# Substitutions in a minibinder against a Rickettsiella Hpt domain

The target is an Hpt domain protein from Rickettsiella. Its site is a largely helical surface, with hydrophobic patches bordered by charged residues.

Target sequence: MEKDRPTLAIINLDLDKEFTKDSYKLLRELLQHFIKEVPEFQKEINHAFQDKEKQKLNDQLHKLTGSCLYCGLDRLKTSLLLLKAAINENNYDRNLLDDLNQEMKNAKEEAKNFIVIASTVGTKQSRK

Starting binder, 63 residues: MTIAELKQRLRELKAERLGIAFPIANLGLSDEQFDRKFARHEEVSAMIRETRRELREAEAAAQ

The predicted pose of the binder on its target:
Amino acid sequence: MEKDRPTLAIINLDLDKEFTKDSYKLLRELLQHFIKEVPEFQKEINHAFQDKEKQKLNDQLHKLTGSCLYCGLDRLKTSLLLLKAAINENNYDRNLLDDLNQEMKNAKEEAKNFIVIASTVGTKQSRK
Amino acid sequence: MTIAELKQRLRELKAERLGIAFPIANLGLSDEQFDRKFARHEEVSAMIRETRRELREAEAAAQ
């Protein structure tokens, strides 16, 4: 089965010819964990933003950035860093929060699509 | 660099990058600590991309 789609932001992290089933399973597990955590990240980030709880907001932005580094979520990472920079200047820019919320939804959807594709690959090759 | 040396460099860079991501995701870093670790993570990622390109070129030349 040929894949002509653009590389998902999640897949772009060094999936090359050395990718094994065990590595693929690990990435799938990391993405499943990310998908499960996104609602809590959204809740905590938006609440801390509304109440201008700068330290709590930064803690969540740092941790979600770390998750993006594990999973290769480059677009979400970029949105996180833009908001972090604004908050460090005490600029609670609602447009940056709205962009981050949209990118969390986008990353969650892309992660779900990757897991569906990964499940198909994981069951392949009974025909050989 | 040889193909074997490039592959070893990739393994070392990937290990370094993982060692950077753990503290970011799991520890309460100060803003300064986060910025330093994140900048290094991005730098290593660029090195990985460059080393992959070099490896592909070396493999193609060896065919």

None of these binders has been made or assayed; all structures and outcomes are computed. Each mutant is compared with the baseline, the best design so far. Substitutions are always in the binder.

## 1. F34I

What is the predicted verdict on F34I for binding? Strongly unfavourable. F34, in the binder's second helix, rests against the target's H62, T65, L81 and K84. The mutant has no reliable pose, suggesting that branched isoleucine cannot replace the broad ring.

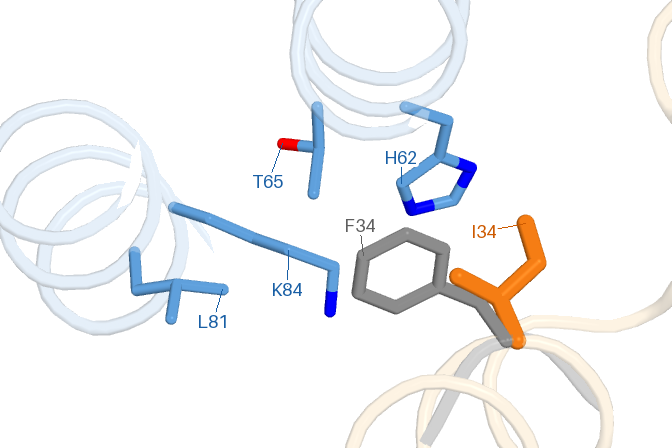
F34I overlaid on the baseline pose near target H62, T65, L81 and K84, with the old side chain gray, the new orange and target residues blue. Throughout, dashed lines are the polar contacts of just the one model drawn; some don't hold up in repeat predictions, and the text doesn't count them.

## 2. I24F and H41F

Do I24F and H41F render the modelled binder less effective? Yes, much less. I24, in the first helix, meets target G66 and L69, and H41, in the second, also meets L69. No dependable pose emerges, and neither substitution can be blamed individually.

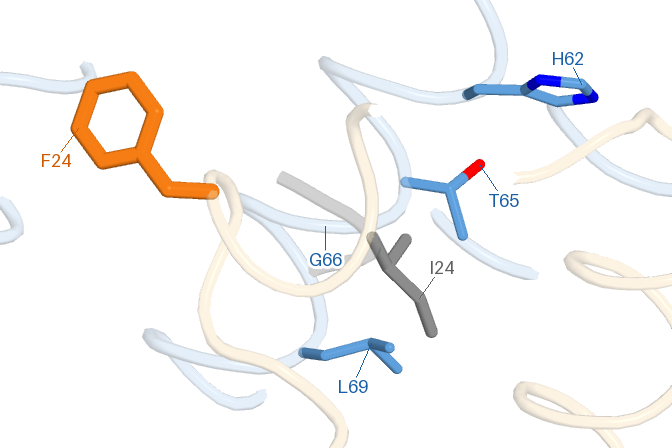
I24F overlaid on the baseline pose near target H62, T65, G66 and L69.

## 3. F38L

Is the F38L mutant predicted to gain or lose affinity? To gain it, so it becomes the baseline. In the second helix, F38 touches target T65, L69, K77 and L81; leucine keeps only L69 and L81. Binder A21 now reaches target L69, although I24 leaves target G66 and E42 loses its salt bridge to target K77. Leucine may simply nest better against the target's leucines.

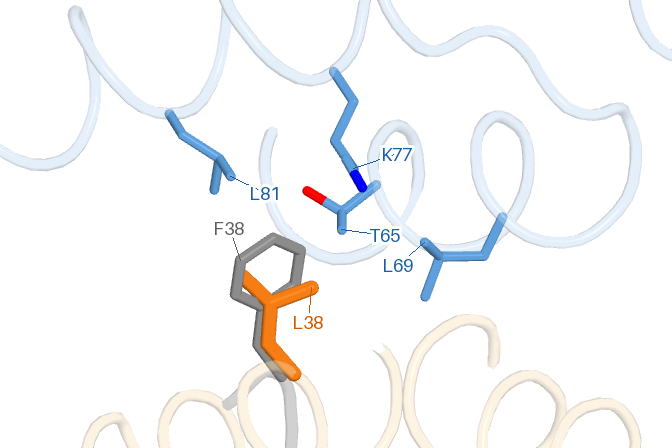
F38L with target T65, L69, K77 and L81.

## 4. L38A

Would L38A tighten or loosen the predicted grip? Loosen it greatly. No convincing pose remains. Alanine is probably too short to reach target L69 and L81 as leucine does.

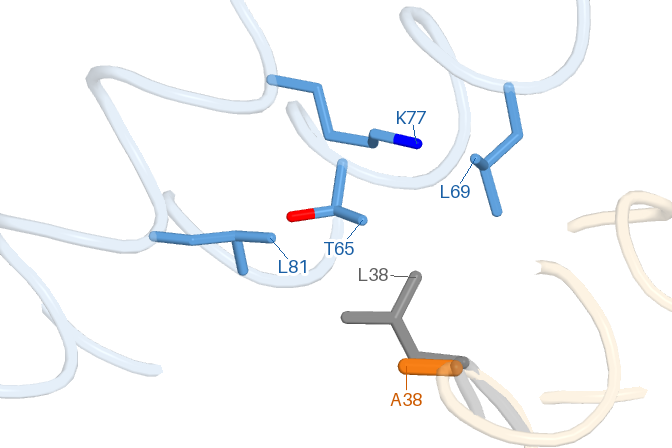
L38A overlaid on the baseline pose near target T65, L69, K77 and L81.

## 5. F34H

In which direction does F34H push computed binding? Sharply downward. The binder finds no trustworthy placement. Histidine keeps a ring, but a smaller, polar one, which presumably suits the patch around target T65 and L81 poorly.

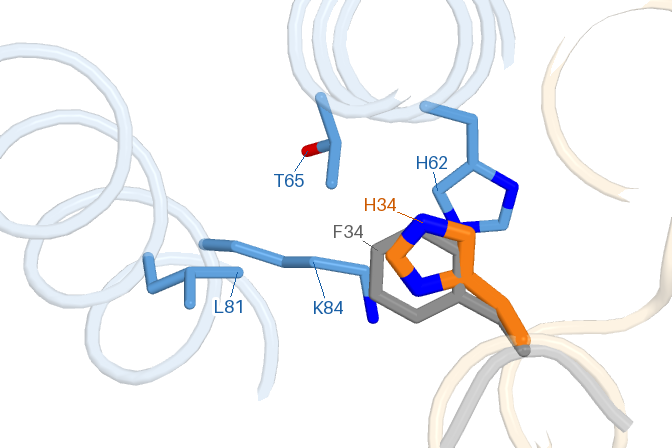
F34H overlaid on the baseline pose near target H62, T65, L81 and K84.

## 6. D31T

What verdict does D31T earn for predicted binding? Very unfavourable. D31, in the second helix, forms a salt bridge with target K84. Neutral threonine cannot form that bridge, which may be why the mutant lacks a reliable pose.

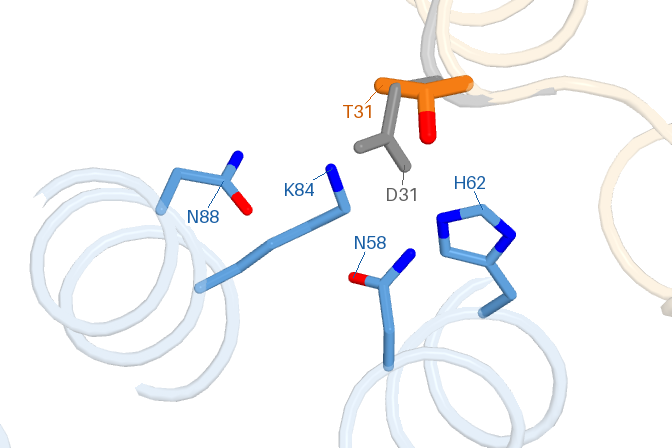
D31T overlaid on the baseline pose near target N58, H62, K84 and N88.

## 7. F34R

Does F34R make the binder less effective in the prediction? Yes, by a wide margin. Its placement becomes uncertain. Arginine trades hydrophobic packing for a positive charge, probably unwelcome beside target L81 and K84.

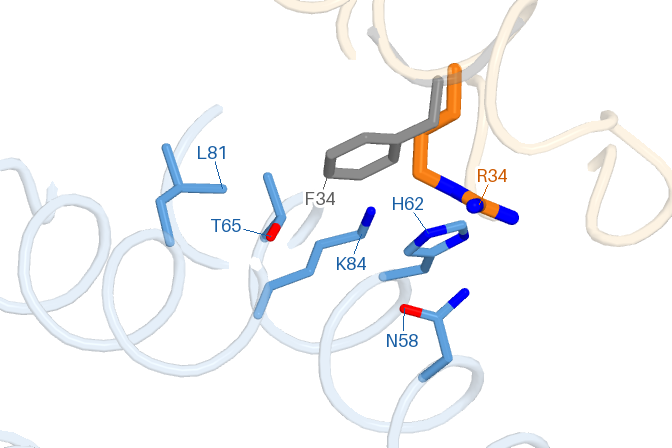
F34R overlaid on the baseline pose near target N58, H62, T65, L81 and K84.

## 8. L27G

Should L27G be expected to gain or lose affinity? To gain a great deal, and it joins F38L in the baseline. L27, in the loop between the helices, only grazes target H62; glycine brushes target D59 and K63. The binder's G28 backbone now hydrogen-bonds to target D59, and its K14 forms a salt bridge with target E18. Binder I24 shifts from target T65 and L69 to G66. Glycine's small size and flexibility plausibly let the loop settle closer.

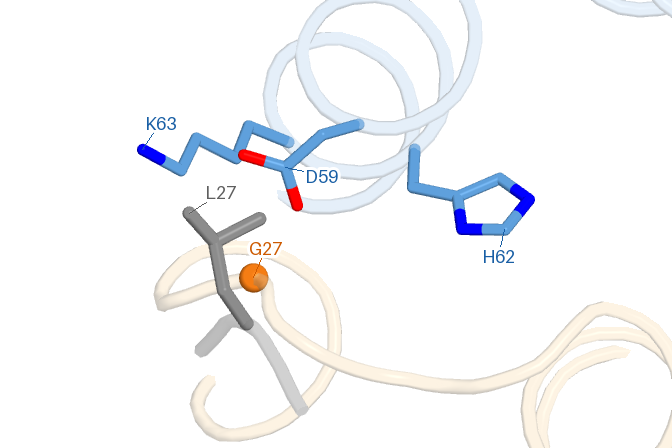
L27G with target D59, H62 and K63.

## 9. I24F and A25P

Would I24F with A25P tighten or loosen the modelled grip? Loosen it considerably. F24 adds target T65 and L69 to isoleucine's G66 contact. However, A25 lies against target G66 and Y70, whereas proline merely skims H62 and K63. The binder's K14 salt bridge and G28 hydrogen bond also disappear. Proline may distort the end of the first helix, though the two effects cannot be separated.

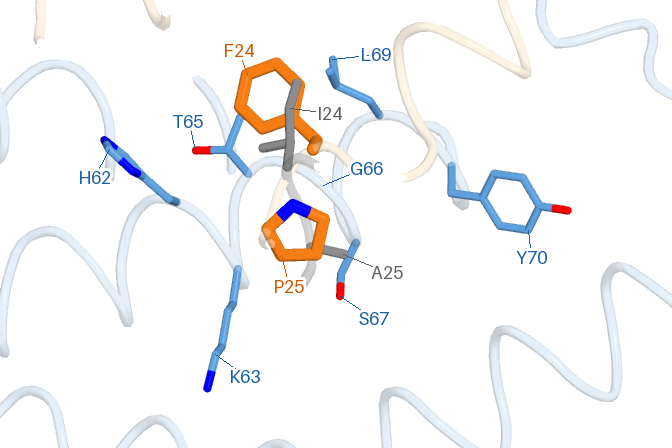
I24F and A25P with target H62, K63, T65, G66, S67, L69 and Y70.

## 10. A21G and F34L

Which way do A21G and F34L push predicted binding? Far downward. The first removes a methyl group that meets target L69 and Y70, and the second removes the ring beside target H62 and L81. Either could account for the lack of a credible pose.

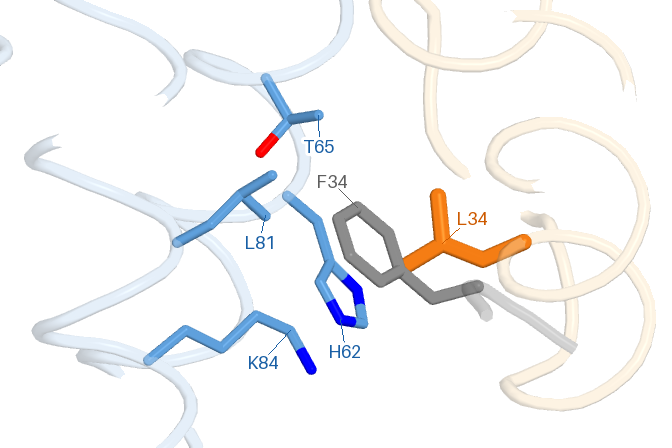
F34L with target H62, T65, L81 and K84.

## 11. H41V

How does H41V rate for computed binding? Unfavourably. Histidine and valine both lean on target L69, so the contacts do not explain the decline.

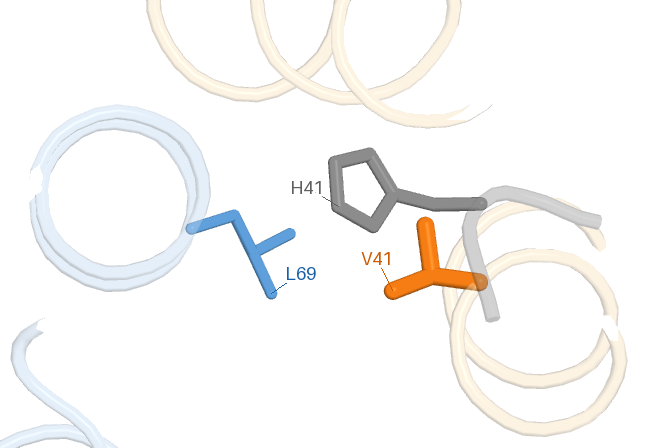
H41V with target L69.

## 12. F34M

Is F34M predicted to render the binder less effective? Yes, far less. Methionine retains target H62 and T65 but loses L81 and K84. A flexible hydrophobic chain apparently cannot cover the patch as the ring does.

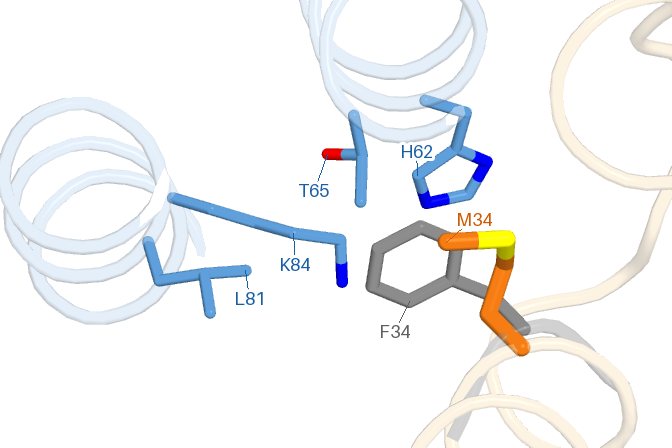
F34M with target H62, T65, L81 and K84.

## 13. A25W and N26P

Is a gain or a loss of affinity expected from A25W with N26P? A large loss. Tryptophan keeps target G66 and adds H62, T65 and L69, but gives up Y70. Binder position 26 goes from grazing target K63 to grazing H62. Binder F22 gains target L30, while I24 loses target G66 and D31 loses a hydrogen bond to target H62. Tryptophan's bulk, proline's rigidity or both may displace the helix end.

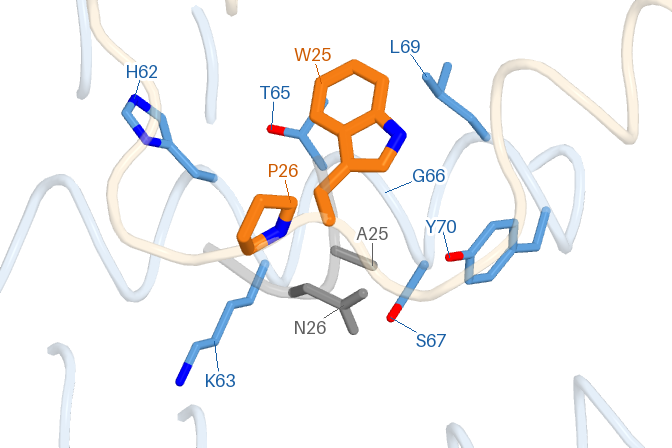
A25W and N26P with target H62, K63, T65, G66, S67, L69 and Y70.

## 14. G27Y

Would G27Y tighten or loosen the computed grip? Loosen it markedly. Glycine lightly touches target D59 and K63, while tyrosine makes no consistent contact. Binder I24 slides from target G66 back to T65 and L69, F22 leaves target Y70, and K14 loses target E18. As with leucine, a large side chain here seems to hinder the loop from settling.

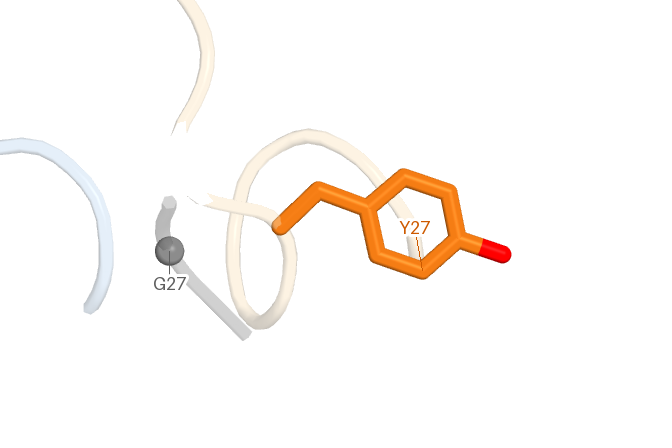
G27Y, with the old binder overlaid on the new pose and no target residue near enough to draw.

## 15. A21L

In which direction does A21L move modelled binding? Downward. Leucine touches target L69 and Y70 just as alanine does, but binder I24 moves from target G66 to T65. The extra bulk may nudge the first helix out of position.

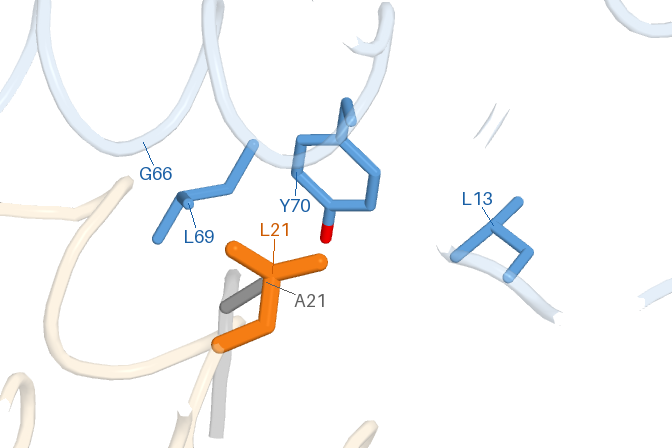
A21L with target L13, G66, L69 and Y70.

## 16. E12D and N26D

What is the predicted verdict on E12D with N26D? Favourable, and both enter the baseline. Position 12, in the first helix, has no lasting target contact before or after, and position 26 still just brushes target K63. Binder F22 gains target L30, while G28 loses its hydrogen bond to target D59. A negative charge near that lysine might help, but the contacts offer no clear explanation and neither substitution is tried alone.

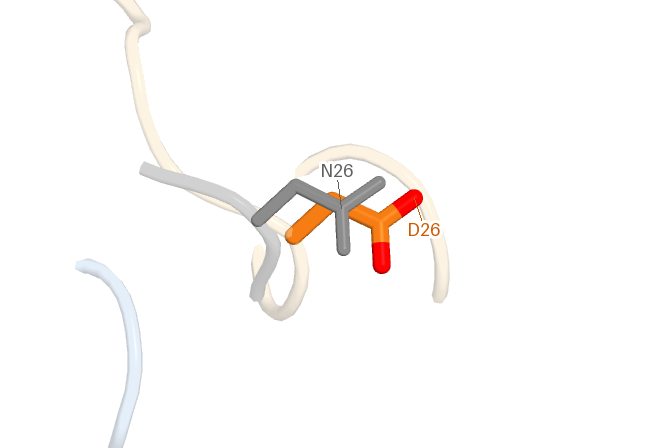
N26D, with no target residue near enough to draw.

## 17. F34T

Does F34T leave the binder less effective, as modelled? Yes, much less. Of phenylalanine's target partners, threonine keeps only H62. Binder L38 moves from target L81 to T65, and D31 loses a hydrogen bond to target N58. The small polar side chain seems to leave the patch unfilled and unsettle its neighbours.

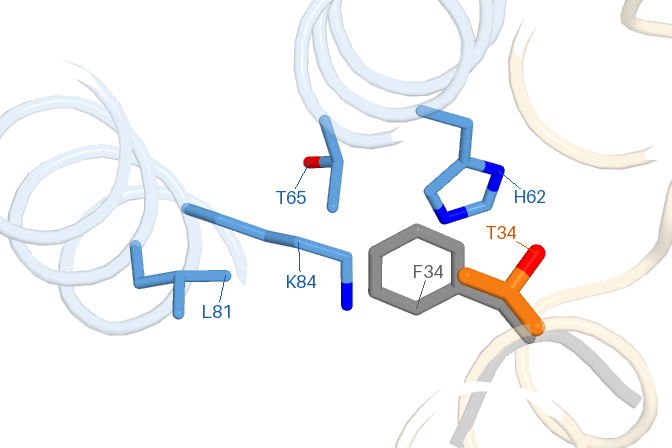
F34T with target H62, T65, L81 and K84.

## What this target wants from a binder

The best design is mutant 16, carrying E12D, N26D, L27G and F38L. It has a confidently modelled interface and is predicted to bind far better than the start.

Final sequence: MTIAELKQRLRDLKAERLGIAFPIADGGLSDEQFDRKLARHEEVSAMIRETRRELREAEAAAQ

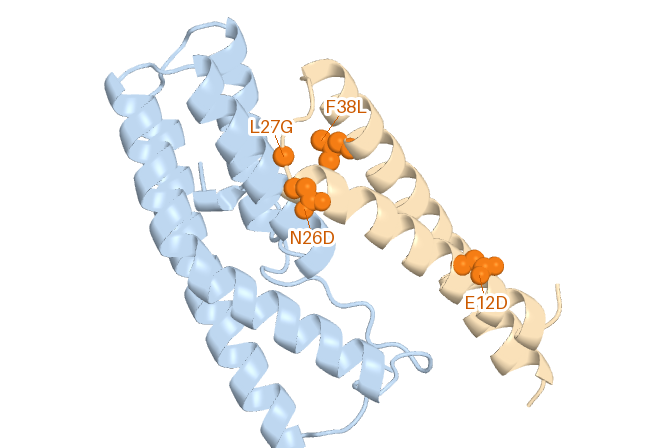
The final complex, with the target pale blue, the binder pale orange and side chains that differ from the start as orange spheres.

On the binder's second helix, the predictions favour phenylalanine at 34, spanning target H62, T65, L81 and K84; every replacement tried fares far worse. They favour leucine at 38, against target L69 and L81, over phenylalanine or alanine, and histidine over valine at 41. Aspartate suits 31, where it pairs with target K84 and hydrogen-bonds to N58 and H62.

On the first helix, binder L18, A21, F22, I24 and A25 cover the surface around target G66, L69 and Y70. Binder R17 and R52 form salt bridges with target D14, and R52 also with D16, though neither arginine is varied. The predictions favour alanine over leucine at 21, glycine at 27, and aspartates at 12 and 26 as a pair.

They argue against large side chains at 27, removing the charge at 31 and, on the evidence of paired substitutions only, aromatic rings or proline at 24 to 26. Touching more target residues does not by itself improve predicted binding.